# Minibinder variants against NADH dehydrogenase subunit E

A phenylalanine stands out from one helix of this site on NADH dehydrogenase subunit E from Rhodobacterales, beside a hydrophobic patch bordered by charged side chains. The binder has 71 residues and approaches with two helices and their connecting loop. All structures and outcomes here are computed, and none is measured.

Target sequence: MRKTMMMAVFMMGLAAPVAANPPLRDVQQIDDALYTVGLANEIRRKCPDISARFFKAISYLRALEDQARELGYSEAEIKAHLESDTEKKRLRARAADEMKAAGYKQNKQGYCALGRAEIAQKTEIGALLRVSR

Starting binder: SLEELDKQFEEYLKKAREIAELMLEFLGVPPDESKLNEEEREERKQFWKEFDKEMAEKRKEFEEYKKELQQ

Backbone model:
């Protein structure tokens, strides 16, 4: 076989023909990374004093896309997951639950406090953010 | 056929751009540049510049692949 199938063939060539890939929401490293970006974005949206580090966030997402392809997910599967309002809503609900559990109110002040804490602690979420000047 | 390969490659490029647009939407970057501050506009510009460069490299690889098939 020539290189006609170079991208698609290797995604399928090692798989037994039997098993479908699990939904992307069940791939912990992918789901946690999307949660990280999603929560950073919610903080940016809700707190005017905090802005996004777009290049870091884009690089993070593109690396995540590469990971999904290496795990055997097609471009169509990745696109469908990123388009899914159900998945976005689920990740926002996780954010709300975790903020509540950590004692942050789900308002401007709470998002700002969370964002500043994440930046100060140099978490993965904090690494995608900066305090606006 | 080469025509079918060209069609498949153009679809690949279209899907790659659609996924990139979804990443921007996931980050909450509105398509309207007037809603972005100056730093965000510059980062958007850099993202698309890098994206276009990557797509040009993939087109180069695709053209070399087609050339090999003709040998």
């Amino acid at each position: 076989m020539r290189k006609t199938m170079m991208m698609a063939v290797f995604m399928m060539g090692l798989a037994a023909p039997v098993a479908a890939n699990p939904p992307l929401r069940d791939v912990q490293q992918i789901d946690d990374a999307l949660y990280t970006v999603g929560l950073a974005n919610e903080i940016r949206r809700k707190c005017p004093d905090i802005s996004a580090r777009f290049f870091k966030a884009i690089s993070y997402l593109r690396a995540l896309e590469d990971q999904a392809r290496e795990l055997g997910y097609s471009e169509a599967e990745i696109k469908a997951h990123l388009e899914s309002d159900t998945e976005k809503k689920r990740l926002r609900a996780r954010a709300a639950d975790e903020m509540k559990a950590a004692g942050y109110k789900q308002n401007k002040q709470g998002y700002c406090a969370l964002g500043r804490a994440e930046i100060a602690q140099k978490t993965e979420i904090g690494a995608l953010l900066r305090v606006s000047r | 056929s080469l025509e079918e390969l060209d069609k498949q490659f153009e679809e690949y490029l279209k899907k790659a751009r659609e996924i990139a647009e979804l990443m921007l939407e996931f980050l909450g970057v509105p398509p309207d540049e007037s809603k972005l501050n100056e730093e965000e506009r510059e980062e958007r510009k850099q993202f698309w510049k890098e994206f276009d460069k990557e797509m040009a490299e993939k087109r180069k690889e695709f053209e070399e692949y087609k050339k090999e098939l003709q040998q």

Edits always refer to binder positions. Each variant is compared with the parent sequence, meaning the best design up to that point.

## 1. E40D/E43N/Y65F

E40D/E43N/Y65F is expected to hurt. In the parent sequence, E40 and E43 of helix 2 lie against that phenylalanine, target F54, and E43 hydrogen-bonds to its backbone. Binder Y65 has no lasting contact. The variant cannot be placed reliably on the target, perhaps because the shorter side chains cover target F54 less well.

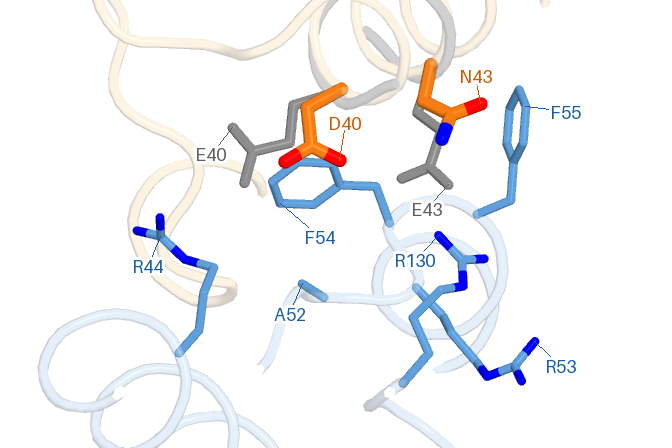
E43N and E40D overlaid on the parent sequence's pose near target R44 and F54, with old side chains gray, new ones orange and target residues blue. Each close-up shows one of several predicted models, with close polar atoms joined by dashes; the text follows the consensus of the predictions, so the two can differ.

## 2. M23Y/E43D

M23Y/E43D is also expected to hurt, and yields no dependable pose. Binder M23, on helix 1, normally rests on target L61, R62 and E65. A rigid tyrosine may fit there less well than flexible methionine, or aspartate at binder position 43 may fall short of target F54.

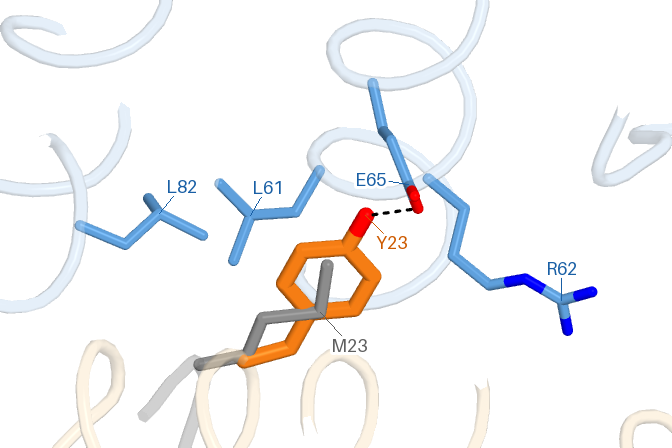
M23Y beside target L61, R62 and E65.

## 3. F26K/E43F

Together, F26K/E43F are expected to hurt, leaving the binder's placement uncertain. Binder F26 had covered target L34, V37 and G38, a nonpolar surface where burying a lysine would probably be costly. The effect of E43F, next to target F54, cannot be separated from that here.

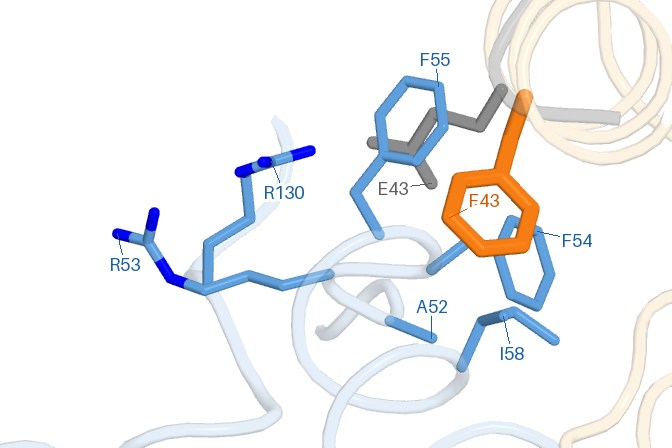
E43F overlaid on the parent sequence's pose near target F54, F55 and I58.

## 4. L5Q/Y12F/L22H

The expectation for L5Q/Y12F/L22H is that it hurts, and no convincing complex forms. Binder L5 has no regular partner and Y12 only grazes target E75, whereas L22 sits against target K79, L82 and E83. Trading that leucine for a more polar histidine is the likeliest cause, though it is not tested alone.

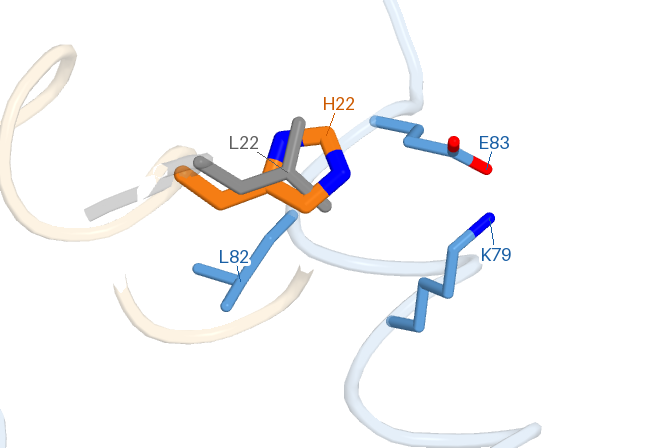
L22H overlaid on the parent sequence's pose at target K79, L82 and E83.

## 5. M23F/Y65S

M23F/Y65S is expected to hurt. Again an aromatic ring replaces the methionine lying on target L61, R62 and E65, and again the pose is unreliable. This suggests that hydrophobicity alone is not enough at binder position 23, although removing the ring of binder Y65 could also affect the fold.

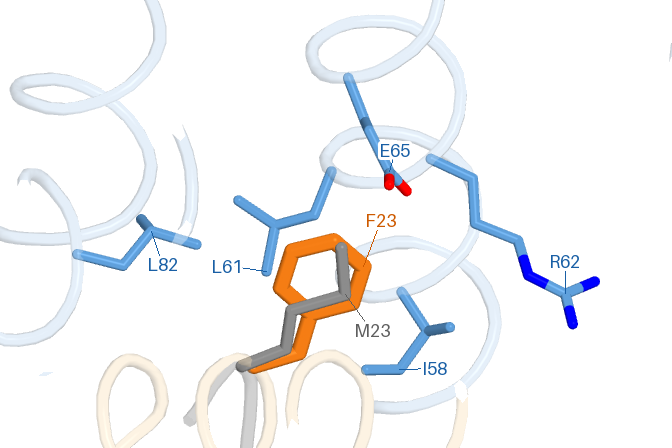
M23F among target I58, L61, R62 and E65.

## 6. M23E/E25D/F26G

Combining M23E/E25D/F26G is expected to hurt, with no trustworthy pose. M23E would bring a negative charge close to target L61 and E65, while F26G strips the side chain from target L34 and V37 and may loosen helix 1. Binder E25 only skims target K88, so E25D probably matters less.

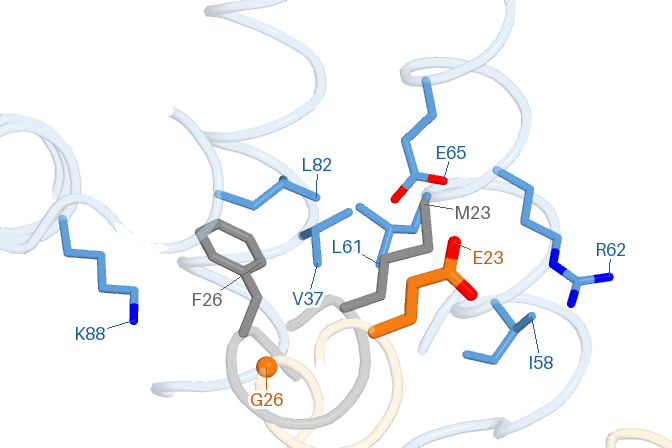
M23E and F26G near target V37, L61 and E65.

## 7. K15L/E43F

K15L/E43F is expected to help greatly and becomes the parent sequence. Binder F43 gives up the glutamate's backbone hydrogen bond but nestles against target F54, F55 and I58. Binder L15 reaches target E75, where the lysine had no stable contact. Nearby, binder M23 gains target I58 and binder E39 gains target F54, while binder L27 leaves target V37 and adds a backbone hydrogen bond to target R44.

Covering the aromatic patch with a ring plausibly explains the gain, though neither edit is isolated. Since variant 3 also contains E43F, suspicion there falls on F26K.

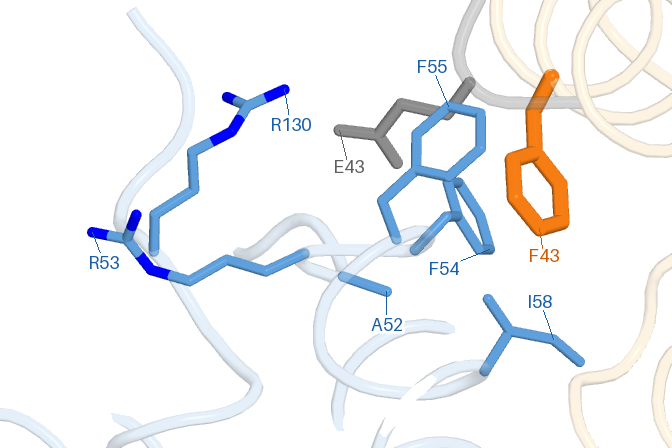
E43F with target F54, F55 and I58.

## 8. L15G/E50N

L15G/E50N is expected to help, and both edits are carried forward. Binder G15 keeps only a faint touch on target E75, and binder N50 brushes target F55 just as the glutamate did. Elsewhere, binder I19 meets target E65, and binder E18 forms a salt bridge with target K79 while nearing the like-charged target E75. Helix 1 may settle differently, but the contacts of the edited residues do not explain the gain.

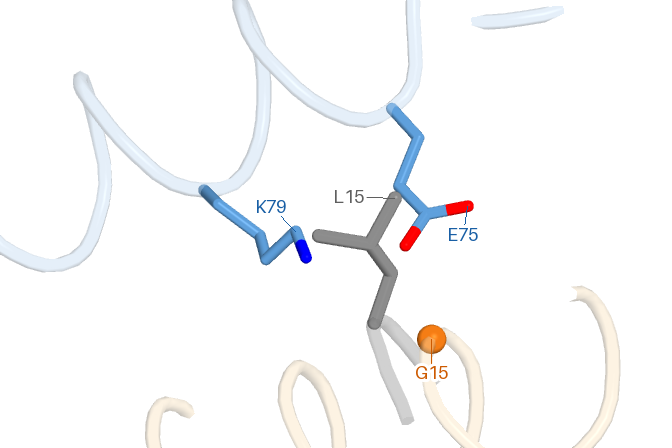
L15G opposite target E75 and K79.

## 9. I19E/L22E

I19E/L22E is expected to hurt badly, and the binder loses its well-defined placement. Binder I19 had leaned on target E65 and K79, and binder L22 on target K79, L82 and E83. Despite the lysine, this surface is rich in acids, so the new glutamates probably add repulsion as well as removing nonpolar packing.

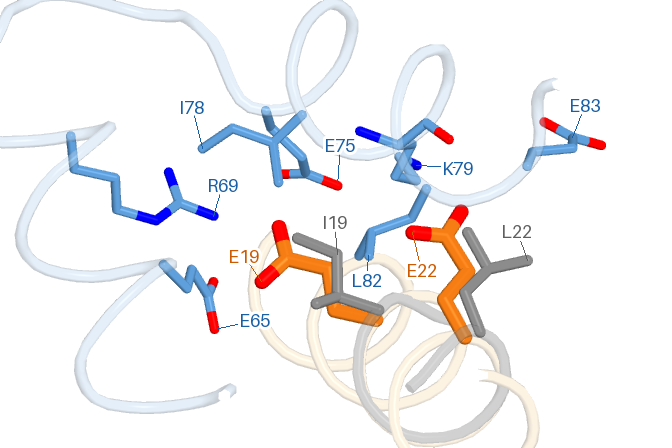
I19E and L22E overlaid on the parent sequence's pose near target E65, K79, L82 and E83.

## 10. I19Y/E39W

I19Y/E39W is likewise expected to hurt a great deal, giving no credible pose. Tyrosine may be too bulky for the space that binder I19 occupies between target E65 and K79. Tryptophan cannot keep the salt bridge from binder E39 to target R130, and might crowd target F54. Either edit could be responsible.

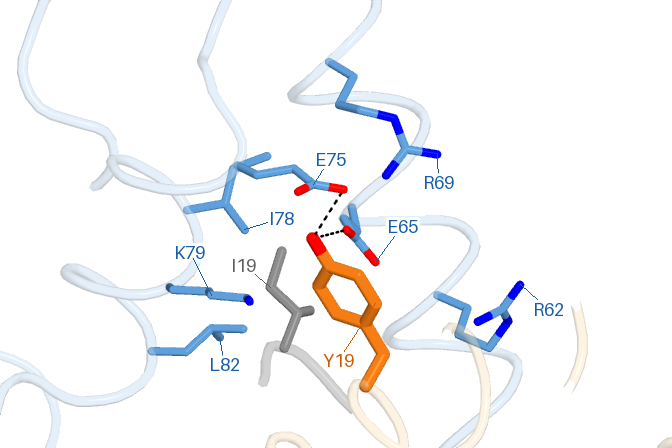
I19Y among target E65, E75, I78 and K79.

## 11. G15L/A16K/F26M

G15L/A16K/F26M is expected to help, making this variant the parent sequence. The restored binder L15 lies on target E75 and A76. Binder K16, where alanine had no steady partner, forms a salt bridge with target E65, although it also approaches the positive target R62. Binder M26 retains the phenylalanine's contacts with target L34, V37 and L61, but not G38 or K88.

Binder Y12 now rests on target E75, and binder I19 exchanges target E65 for I78. Binder E18 loses both its salt bridge and its like-charge contact. The new charge pair and the added packing along helix 1 may both contribute, but no single edit can be credited.

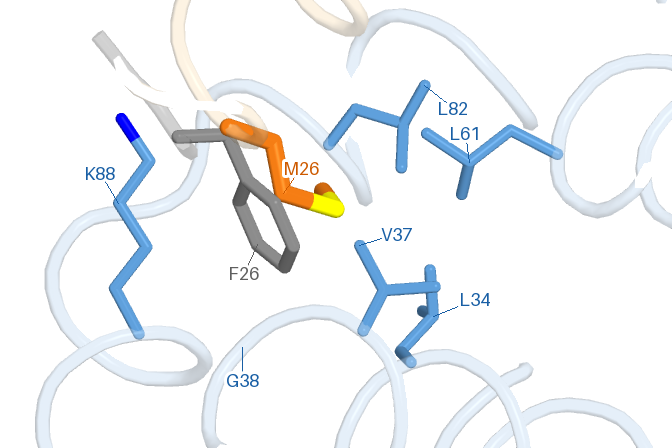
F26M against target L34, V37 and L61.

## 12. F47L/F51M

F47L/F51M is expected to make little difference, so the parent sequence stays. Binder L47 touches target I58 as the phenylalanine did, and position 51 remains in marginal contact with target R62. Neither position appears to need a ring.

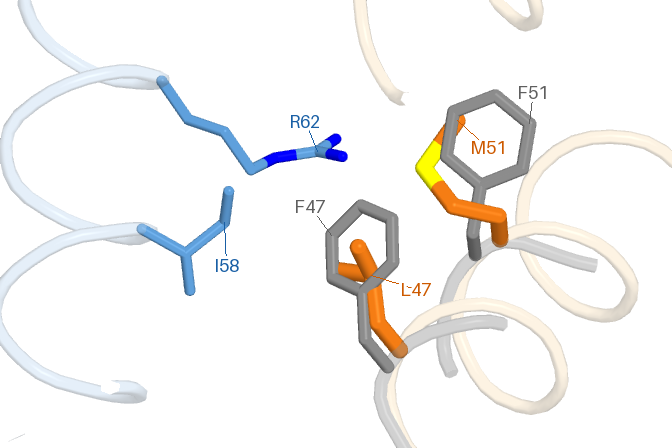
F47L and F51M near target I58 and R62.

## 13. L27M/E61D

No real change is expected from L27M/E61D, and it is not kept. Binder M27 preserves the backbone hydrogen bond to target R44 and the packing with target A57, I58 and L61, and adds target F54. Binder position 61 stays clear of the interface. Leucine seems to fill this hollow adequately already.

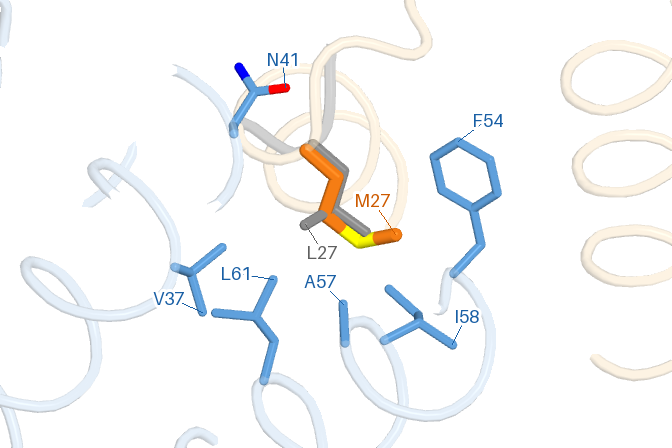
L27M with target F54, A57, I58 and L61.

## 14. E40Q/N50K

E40Q/N50K is expected to be about neutral and is set aside. Binder Q40 stays on target F54 but loses the salt bridge to target R44, and K50 drops the faint contact with target F55. Binder E18 pairs with target K79 and binder F47 reaches target R62, while binder L22 and M26 shed some packing. These shifts may cancel, and the lost bridge looks dispensable.

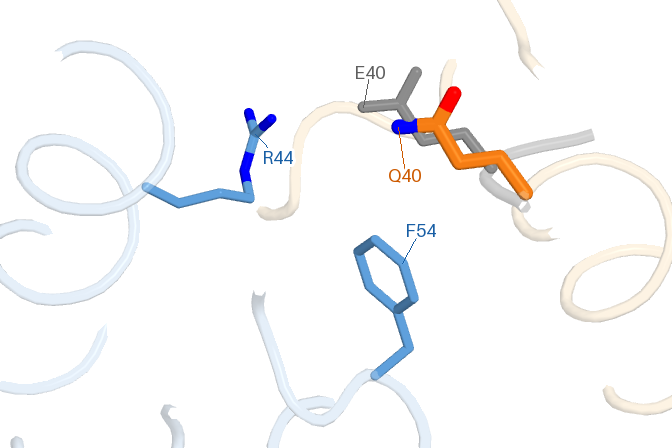
E40Q beside target R44 and F54.

## 15. G28E/F43V/Q46F

G28E/F43V/Q46F is expected to hurt. In the binder's loop, E28 replaces glycine's backbone hydrogen bond to target R44 with salt bridges to target R44 and R45 and a hydrogen bond to target N41. Binder V43 and F46 keep their predecessors' partners. However, binder M23 loses target I58, binder V29 loses target F54, and binder E40 loses its bridge to target R44.

Valine may cover the aromatic patch less fully, or the loop may need glycine's flexibility. Either way, the added polar contacts do not appear to compensate.

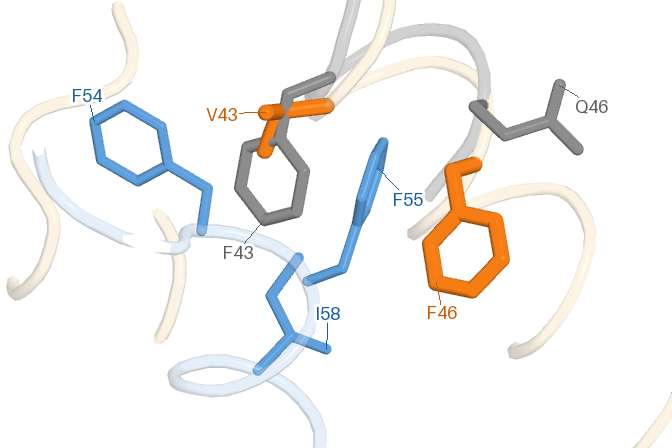
F43V and Q46F facing target F54, F55 and I58.

## 16. E18D/F51G

With E18D/F51G, binding is expected to stay about level, and the parent sequence is retained. Binder D18 adds a salt bridge to the existing contact with target K79, and G51 gives up a slight touch on target R62. Binder K16 pairs with target E75 and moves clear of target R62, but binder M23 loses target I58. Better charge pairing may be offset by poorer packing.

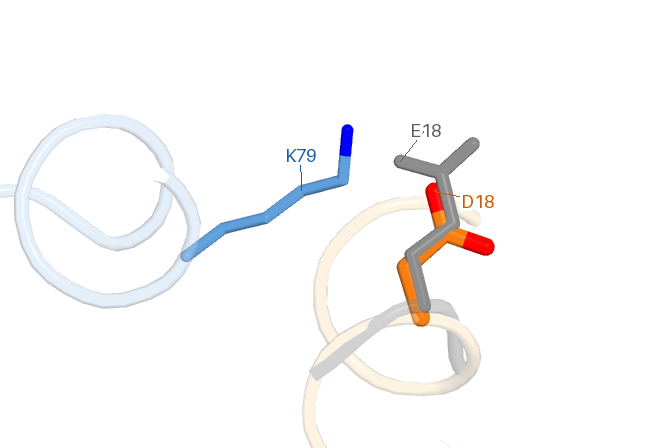
E18D next to target K79.

## The best design

Variant 11 is the best overall and is predicted to bind far better than the start, with a confidently modelled interface. Its net edits are K15L/A16K/F26M/E43F/E50N.

Final sequence: SLEELDKQFEEYLKLKREIAELMLEMLGVPPDESKLNEEEREFRKQFWKNFDKEMAEKRKEFEEYKKELQQ

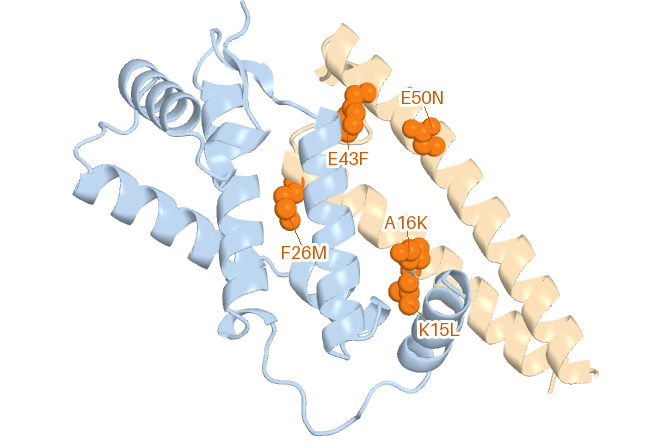
The whole final complex, with the target pale blue, the binder pale orange and side chains that differ from the start as orange spheres.

## What this target wants

The predictions favor a nonpolar face on binder helix 1: I19 and L22 against target I78, K79 and L82, a flexible M23 over target I58 and L61, and methionine or phenylalanine at 26 over target L34 and V37. Leucine or methionine suits binder position 27, followed by a glycine whose backbone meets target R44. On helix 2, they favor phenylalanine at 43 against target F54, F55 and I58, supported by phenylalanine or leucine at 47.

At the rim, binder K16 near target E65 belongs to a favorable combination, while binder positions 15, 18, 50 and 51 tolerate varied side chains. Because edits come in groups, these preferences are inferences. The predictions argue against charges at binder positions 19, 22, 23 and 26, against aromatic rings at 19 and 23, and against trading central packing for extra salt bridges.